The target is the nitrogen fixation protein from Cereibacter changlensis.

Target sequence: MRFAVASQNFRTVTGHAGKTRRFLVFEATTGLPPQEVERFDLPKDQSIHAFRGDGPHPLDSVGVVIAASAGDGFIRRMAARGVVAVATAETDPALAVSGYLAGTLSPEAPHEHDDAEEACGCAQG

Starting binder sequence: NRERIRRDLRDDIAFYERRARQAERALRRRGRSGSESYRRRLRRKIEEYRTLVRDFRAMLAAQ

Predicted structure:
Amino acid sequence: MRFAVASQNFRTVTGHAGKTRRFLVFEATTGLPPQEVERFDLPKDQSIHAFRGDGPHPLDSVGVVIAASAGDGFIRRMAARGVVAVATAETDPALAVSGYLAGTLSPEAPHEHDDAEEACGCAQG
Amino acid sequence: NRERIRRDLRDDIAFYERRARQAERALRRRGRSGSESYRRRLRRKIEEYRTLVRDFRAMLAAQ
Repeated sequence: MRFAVASQNFRTVTGHAGKTRRFLVFEATTGLPPQEVERFDLPKDQSIHAFRGDGPHPLDSVGVVIAASAGDGFIRRMAARGVVAVATAETDPALAVSGYLAGTLSPEAPHEHDDAEEACGCAQG
Repeated sequence: NRERIRRDLRDDIAFYERRARQAERALRRRGRSGSESYRRRLRRKIEEYRTLVRDFRAMLAAQ
């Protein structure tokens, strides 16, 4: 199974999944170490946030997208393309893939809504 | 395309340097509307942004 991990720096799990243009791509099977097989470095107009229309997208080639955060809109758009999207507090891309397959992946850390709620501010904490 | 990738990395560096500077300013004002947890989040964000900029510069140098 192929996994895309949102990774702006190609080193750690990062980013808001809808705006991220860089991904590490892993091939992984339960019980075996994940192997990085590809990297996506997409043009700015090909982030899911910017991508318009129904045509093919590089993320269509994966079964799962993993990121540090993922909004409900992104999750729904990926599901419409047959792709599962999950968010996690795990920072190591290979461990995030292994954790997903094992059913032990840490949930998304509490996050700021600074990209959509910049003017409103978040509740304290 | 190597030229596009280099331009995008430069844009990312500029973007995250601005975000780091903005967060540092907010921290100096003590985040009057925020709690200790808010200030802790700002410090983590600043560290994240500085780490990203360092990584982007290394990636740019490798191009």

All structures and binding outcomes here are computational predictions, and none was measured in an assay.

The first candidate, Y38K/R41Y/K45H/L52M, was predicted to improve binding over the starting minibinder. On the binder's second helix, positions 38 and 41 had lacked steady contacts. In a shifted pose, K38 now lay against target D114, and Y41 against target E112 and E117. Binder H45 made no lasting contact, while M52 rested on target N9 as leucine had. Better engagement of the target's acidic C-terminal stretch may explain the gain. This became the baseline, the design on which further mutations were made.

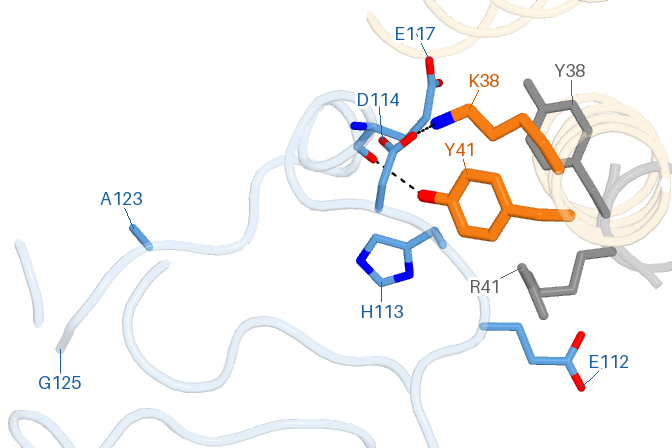
R41Y and Y38K near target E112, D114 and E117, with old side chains in gray, new ones in orange and target residues in blue. Throughout, dashed lines are the polar contacts of just the one model drawn; a bond that most other predictions lack is treated as absent in the text.

With D11R/R44H/Y49M/M59I, predicted affinity fell sharply. The binder lost the salt bridges from D11 to target K44 and from R44 to target E112, and its pose shifted. Binder I59 still packed against target N9 and F10, and position 49 had offered little contact to lose, so the broken charge pairs seem the likelier cause.

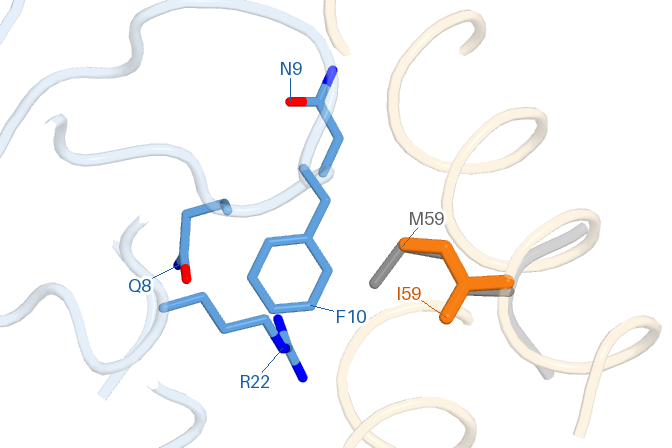
M59I beside target Q8, N9, F10 and R22.

D8E/L42F underperformed the baseline in silico. On the first helix, the longer E8 kept the salt bridge to target R21 and reached target K44, hydrogen-bonding to its backbone. Binder position 42 remained marginal. Elsewhere, binder R4 lost its salt bridge to target D41, and binder R19 and K38 lost their packing, which may have outweighed the new contacts.

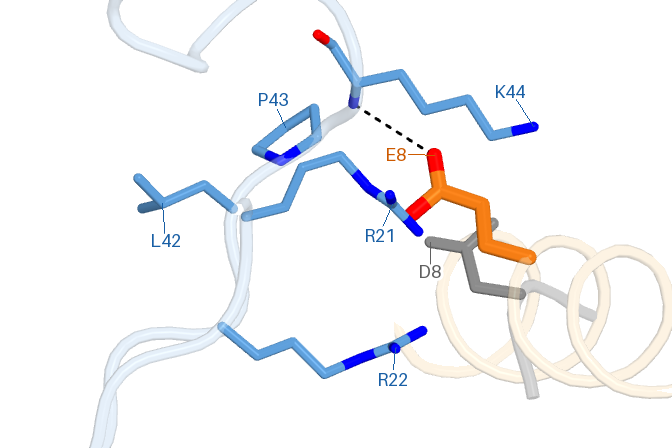
D8E among target R21, R22, P43 and K44.

Predicted binding was greatly reduced for R4T/Y16I/R19M/F56G, which could not be placed reliably on the target. Binder R4 had paired with target D41, hydrogen-bonded to the backbone of target D41 and L42, and leaned on target P43. Threonine has neither the charge nor the reach for that role. Also removed were the side chains through which binder Y16 hydrogen-bonded to target Q8, R19 met target C120, and F56 covered target Q8 and N9.

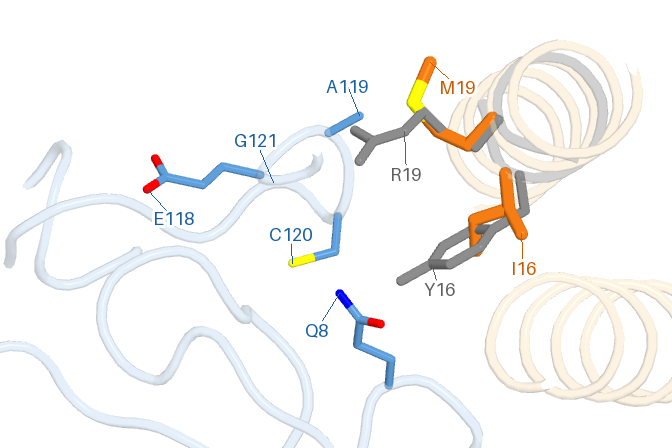
R19M and Y16I near target Q8 and C120, with the candidate laid onto the baseline's pose.

D8G/D12S/Y16W/K38Y was predicted to impair binding severely, and no dependable complex emerged. Binder D8 and D12 had both formed salt bridges with target R21, and D12 with R22 as well. Glycine and serine cannot balance those arginines, a plausible cause, although the binder's Y16 hydroxyl and its K38, which had packed on target D114, were replaced too.

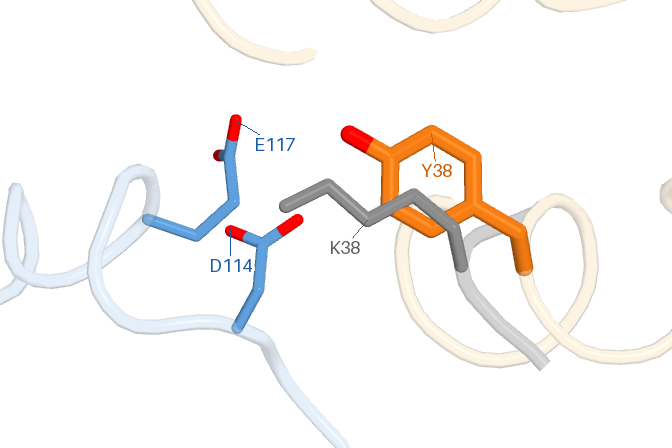
K38Y near target D114 and E117, with the candidate laid onto the baseline's pose.

For L9F/R30M/K38M/Y49I, predicted affinity was far lower and the binding mode uncertain. Binder L9 and Y49 had only grazed target R22 and C120, R30 had no steady partner, and K38 had rested on target D114. These light contacts do not explain so large a loss.

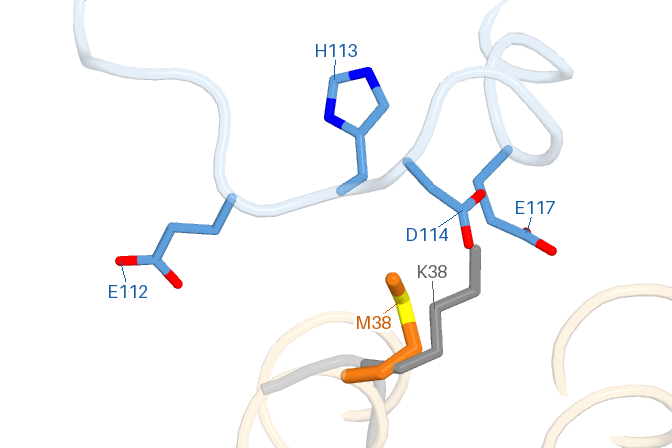
K38M near target E112, D114 and E117, with the candidate laid onto the baseline's pose.

Predicted affinity rose with F15H/F56N. Binder position 15 stayed clear of the target. At position 56, on the second helix, asparagine traded the ring's packing on target Q8 and N9 for a hydrogen bond to target R22, and binder L9 and M59 also settled against that arginine. An amide oxygen is a natural partner for a guanidinium group, which may account for the gain, though neither mutation was tested alone. Both entered the baseline.

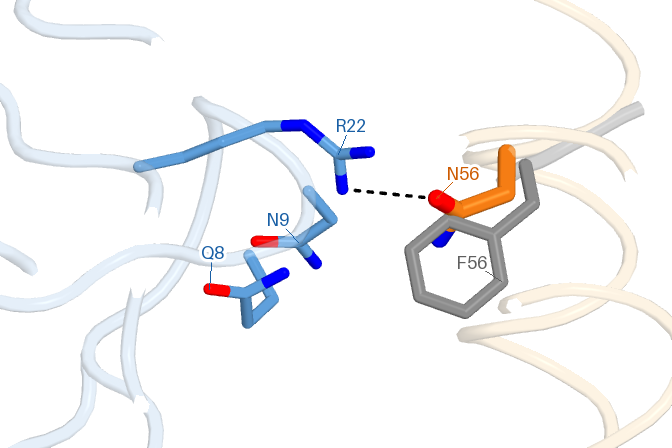
F56N beside target Q8, N9 and R22.

L9F/H15N/K38W/Y41N underperformed by a wide margin in silico, with no well-defined pose. In the baseline, binder L9 had packed against target R22 and K38 against target H113, while Y41 hydrogen-bonded to target D114. Asparagine may be too short to replace that tyrosine, and the new rings at 9 and 38 may have fitted poorly.

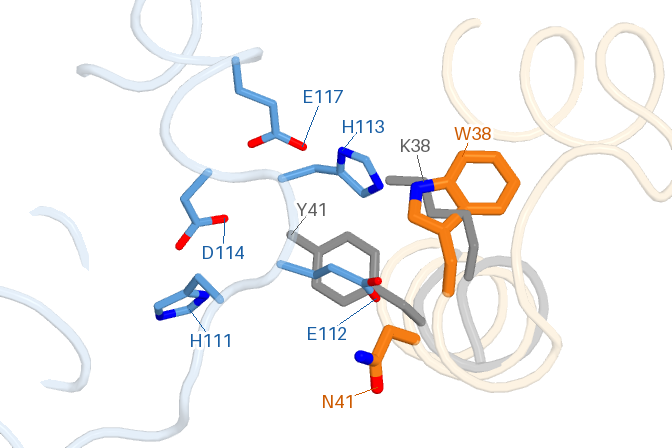
Y41N and K38W near target H113 and D114, with the candidate laid onto the baseline's pose.

R19E/Y49S/T51I/M52L was predicted to improve binding. Binder E19 gave up arginine's contact with target C122, S49 stayed off the interface, and I51 only brushed target N9 and R11. The restored L52 packed on target Q8 and N9 but lost methionine's contact with T14. As the pose shifted, binder D11 gained packing on target K44, while binder L9 and M59 drew back from target R22. The contacts offer no clear reason for the improvement. All four mutations were carried into the baseline.

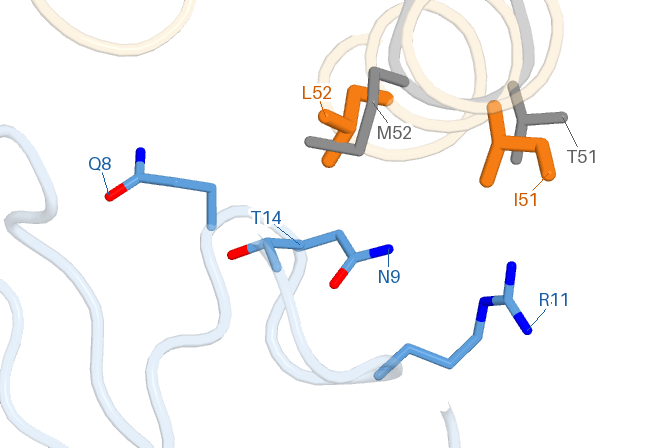
M52L and T51I beside target Q8, N9, R11 and T14.

Predicted binding was much reduced by D12Q/L52V, and the model found no convincing placement. Binder D12 had bridged target R21 and R22 and hydrogen-bonded to target Q8. Glutamine can form hydrogen bonds but lacks the charge, while the shorter valine may not reach target Q8 and N9 as binder L52 had. Either could have been responsible.

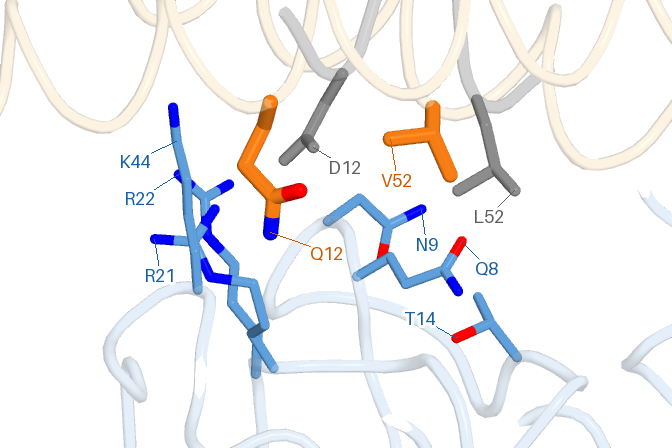
D12Q and L52V near target Q8, N9, R21 and R22.

L9Q/Y16K/Y41H/D55Y gave a far lower predicted affinity and no trustworthy pose. Binder D55 had packed and hydrogen-bonded against target N9 and formed a salt bridge with target R11, a role that a bulky, neutral tyrosine seems unlikely to fill. The candidate also replaced binder Y41, which had lain against target H111 and E112, along with the lightly engaged L9 and Y16.

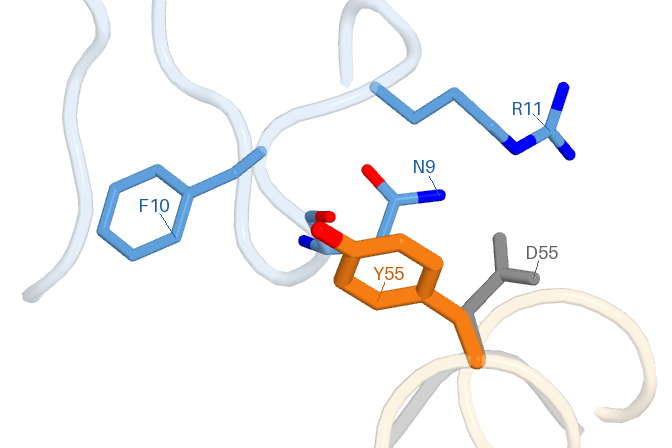
D55Y near target N9, F10 and R11, with the candidate laid onto the baseline's pose.

With D8A/R44Y, predicted affinity dropped steeply. Binder D8 had packed against target K44, and R44 had hydrogen-bonded to the backbone of target P110. In the shifted pose, A8 and Y44 merely skimmed target R22 and G71. Binder R4 also lost its salt bridge to target D41 and its bond to the target L42 backbone, suggesting that the damage spread beyond the mutated sites.

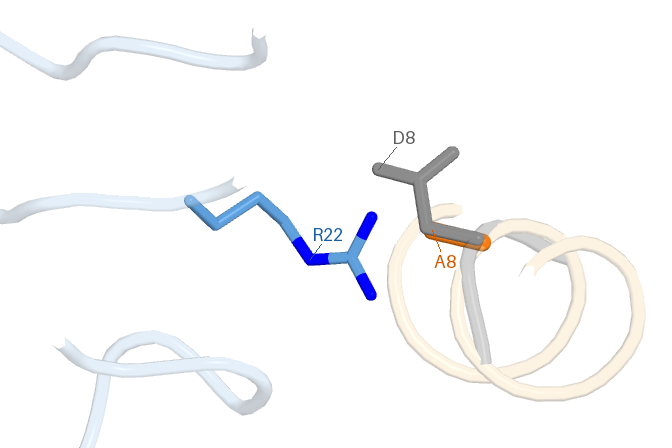
D8A near target R22, with the baseline binder laid onto the new pose.

R4K/D11W/K38N/N56Q was predicted to impair binding strongly. Binder K4 kept the packing on target P43 but none of arginine's polar bonds to target D41 and L42, so positive charge alone appears insufficient there. Binder W11 touched target K44 without a salt bridge, and Q56 bonded to the backbone of target Q8 instead of to R22. A new hydrogen bond from binder N38 to target D115 evidently did not compensate.

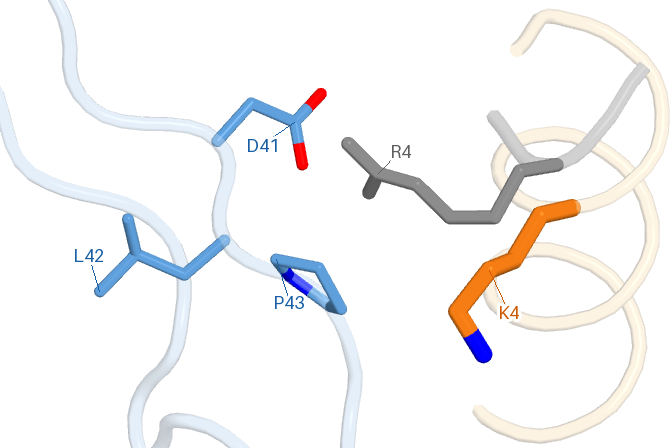
R4K beside target D41, L42 and P43.

D8H/L9I/Y41K/R54Q fell far short of the baseline in silico, and its position on the target was unresolved. Binder Q54 removed a positive charge close to target R11, which in principle should help. Any benefit may have been swamped by replacing binder D8, next to target K44, and Y41, next to target H111 and E112. Binder L9 had made only a glancing contact.

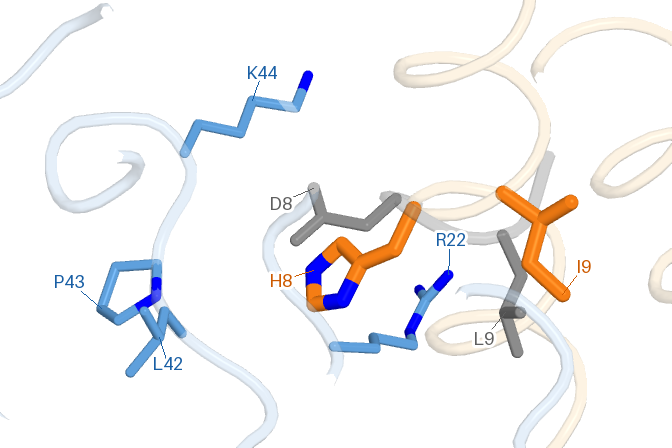
D8H and L9I near target R22, P43 and K44.

Predicted affinity was far lower for R4L/L9A/Y41I/D55I, which had no reliable pose. Aliphatic side chains cannot supply the salt bridges and hydrogen bonds that binder R4 made around target D41, or D55 with target N9 and R11. Those losses probably mattered, though the binder also gave up the Y41 ring and most of the L9 side chain.

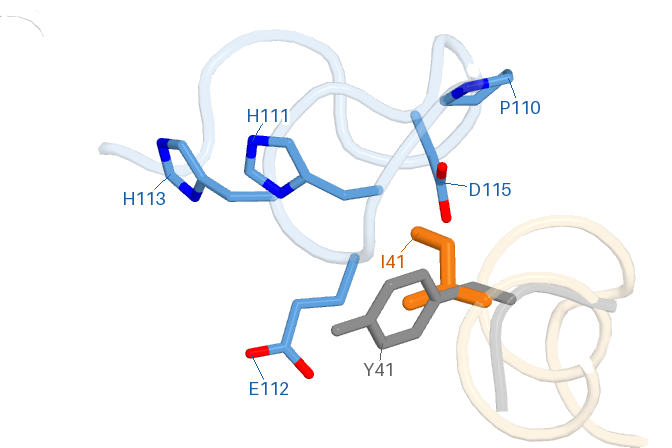
Y41I near target H111, E112 and D115, with the candidate laid onto the baseline's pose.

R4A/D12L/Y16I/I51T greatly reduced predicted binding and left no credible complex. Binder Y16 and I51 had been peripheral, whereas R4 and D12 had tied the first helix to target D41 and to target R21 and R22. Removing both charged anchors is the likeliest explanation.

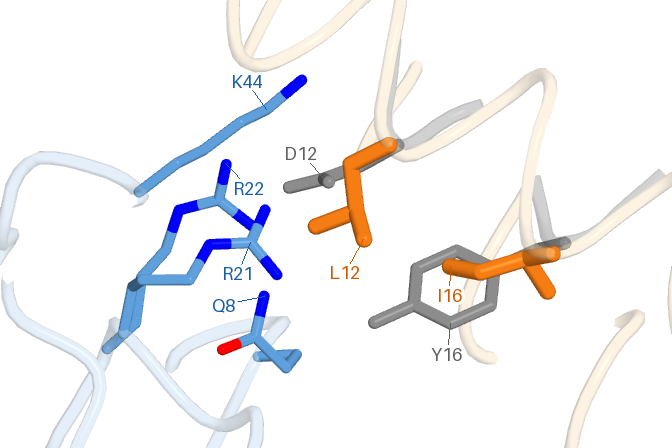
D12L and Y16I near target Q8, R21 and R22, with the candidate laid onto the baseline's pose.

K38Y/Y41R/I51T/N56F, which restored four starting residues, was predicted to impair binding. Binder F56 packed on target Q8 in place of the hydrogen bond to target R22. Binder R41 bonded to the target E112 backbone but lacked tyrosine's contact with H111, Y38 met target A116, and T51 remained marginal. The shifted pose restored the salt bridge from binder D8 to target R21, but it also brought binder R4 near that arginine and cost binder D11 its packing on target K44. The result fits a preference for Y41 and N56 without isolating either.

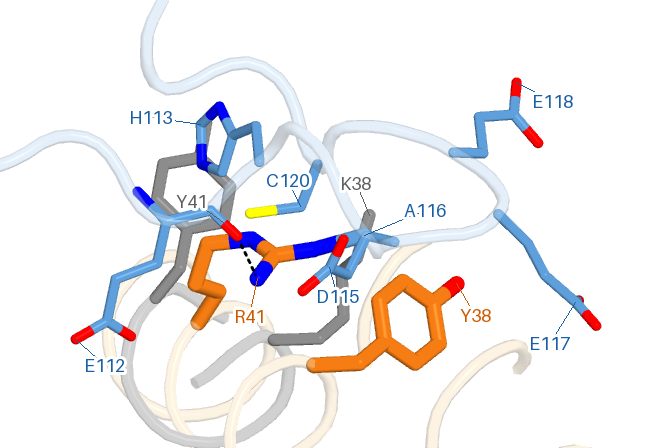
Y41R and K38Y near target E112, H113, D115 and A116.

The best design overall was the baseline reached with R19E/Y49S/T51I/M52L. Relative to the start it carried F15H/R19E/Y38K/R41Y/K45H/Y49S/T51I/F56N, with position 52 back at leucine. Its predicted binding was greatly improved, and its interface was modelled with confidence.

Final binder sequence: NRERIRRDLRDDIAHYEREARQAERALRRRGRSGSESKRRYLRRHIEESRILVRDNRAMLAAQ

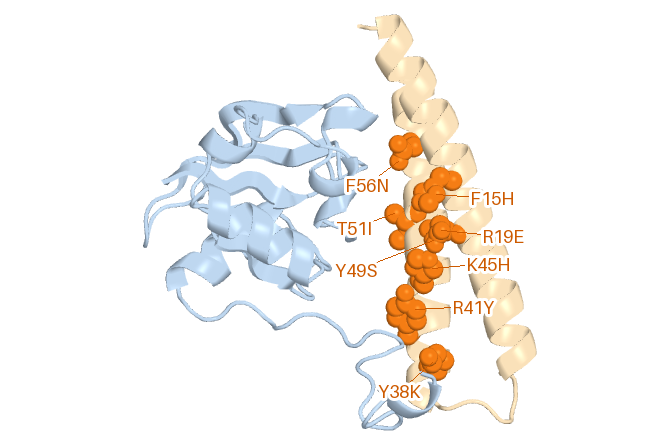
The final complex, with the target in pale blue, the binder in pale orange and the side chains that differ from the start as orange spheres.

For this target, the predictions favor a binder that matches the charges on a largely polar surface rich in loops. On the first helix, they favor arginine at 4 for target D41 and the neighbouring backbone, aspartates at 8 and 11 beside target K44, and aspartate at 12 for target R21 and R22.

On the second helix, they favor aspartate at 55 for target N9 and R11, and asparagine at 56 for target R22. Leucine or methionine at 52 and methionine at 59 supply packing on the target's Q8–F10 loop. Tyrosine at 41 and arginine at 44 engage target P110–E112, with binder S37 resting on D115 nearby.

The predictions argue against neutralizing or reversing the binder's charged anchors, and even candidates containing the conservative R4K or D8E underperformed in silico. Binder L9 and Y16 are also best left alone, since every candidate that changed either lacked a reliable pose despite their modest contacts. Because mutations were always made in combination, these preferences for individual positions remain inferences.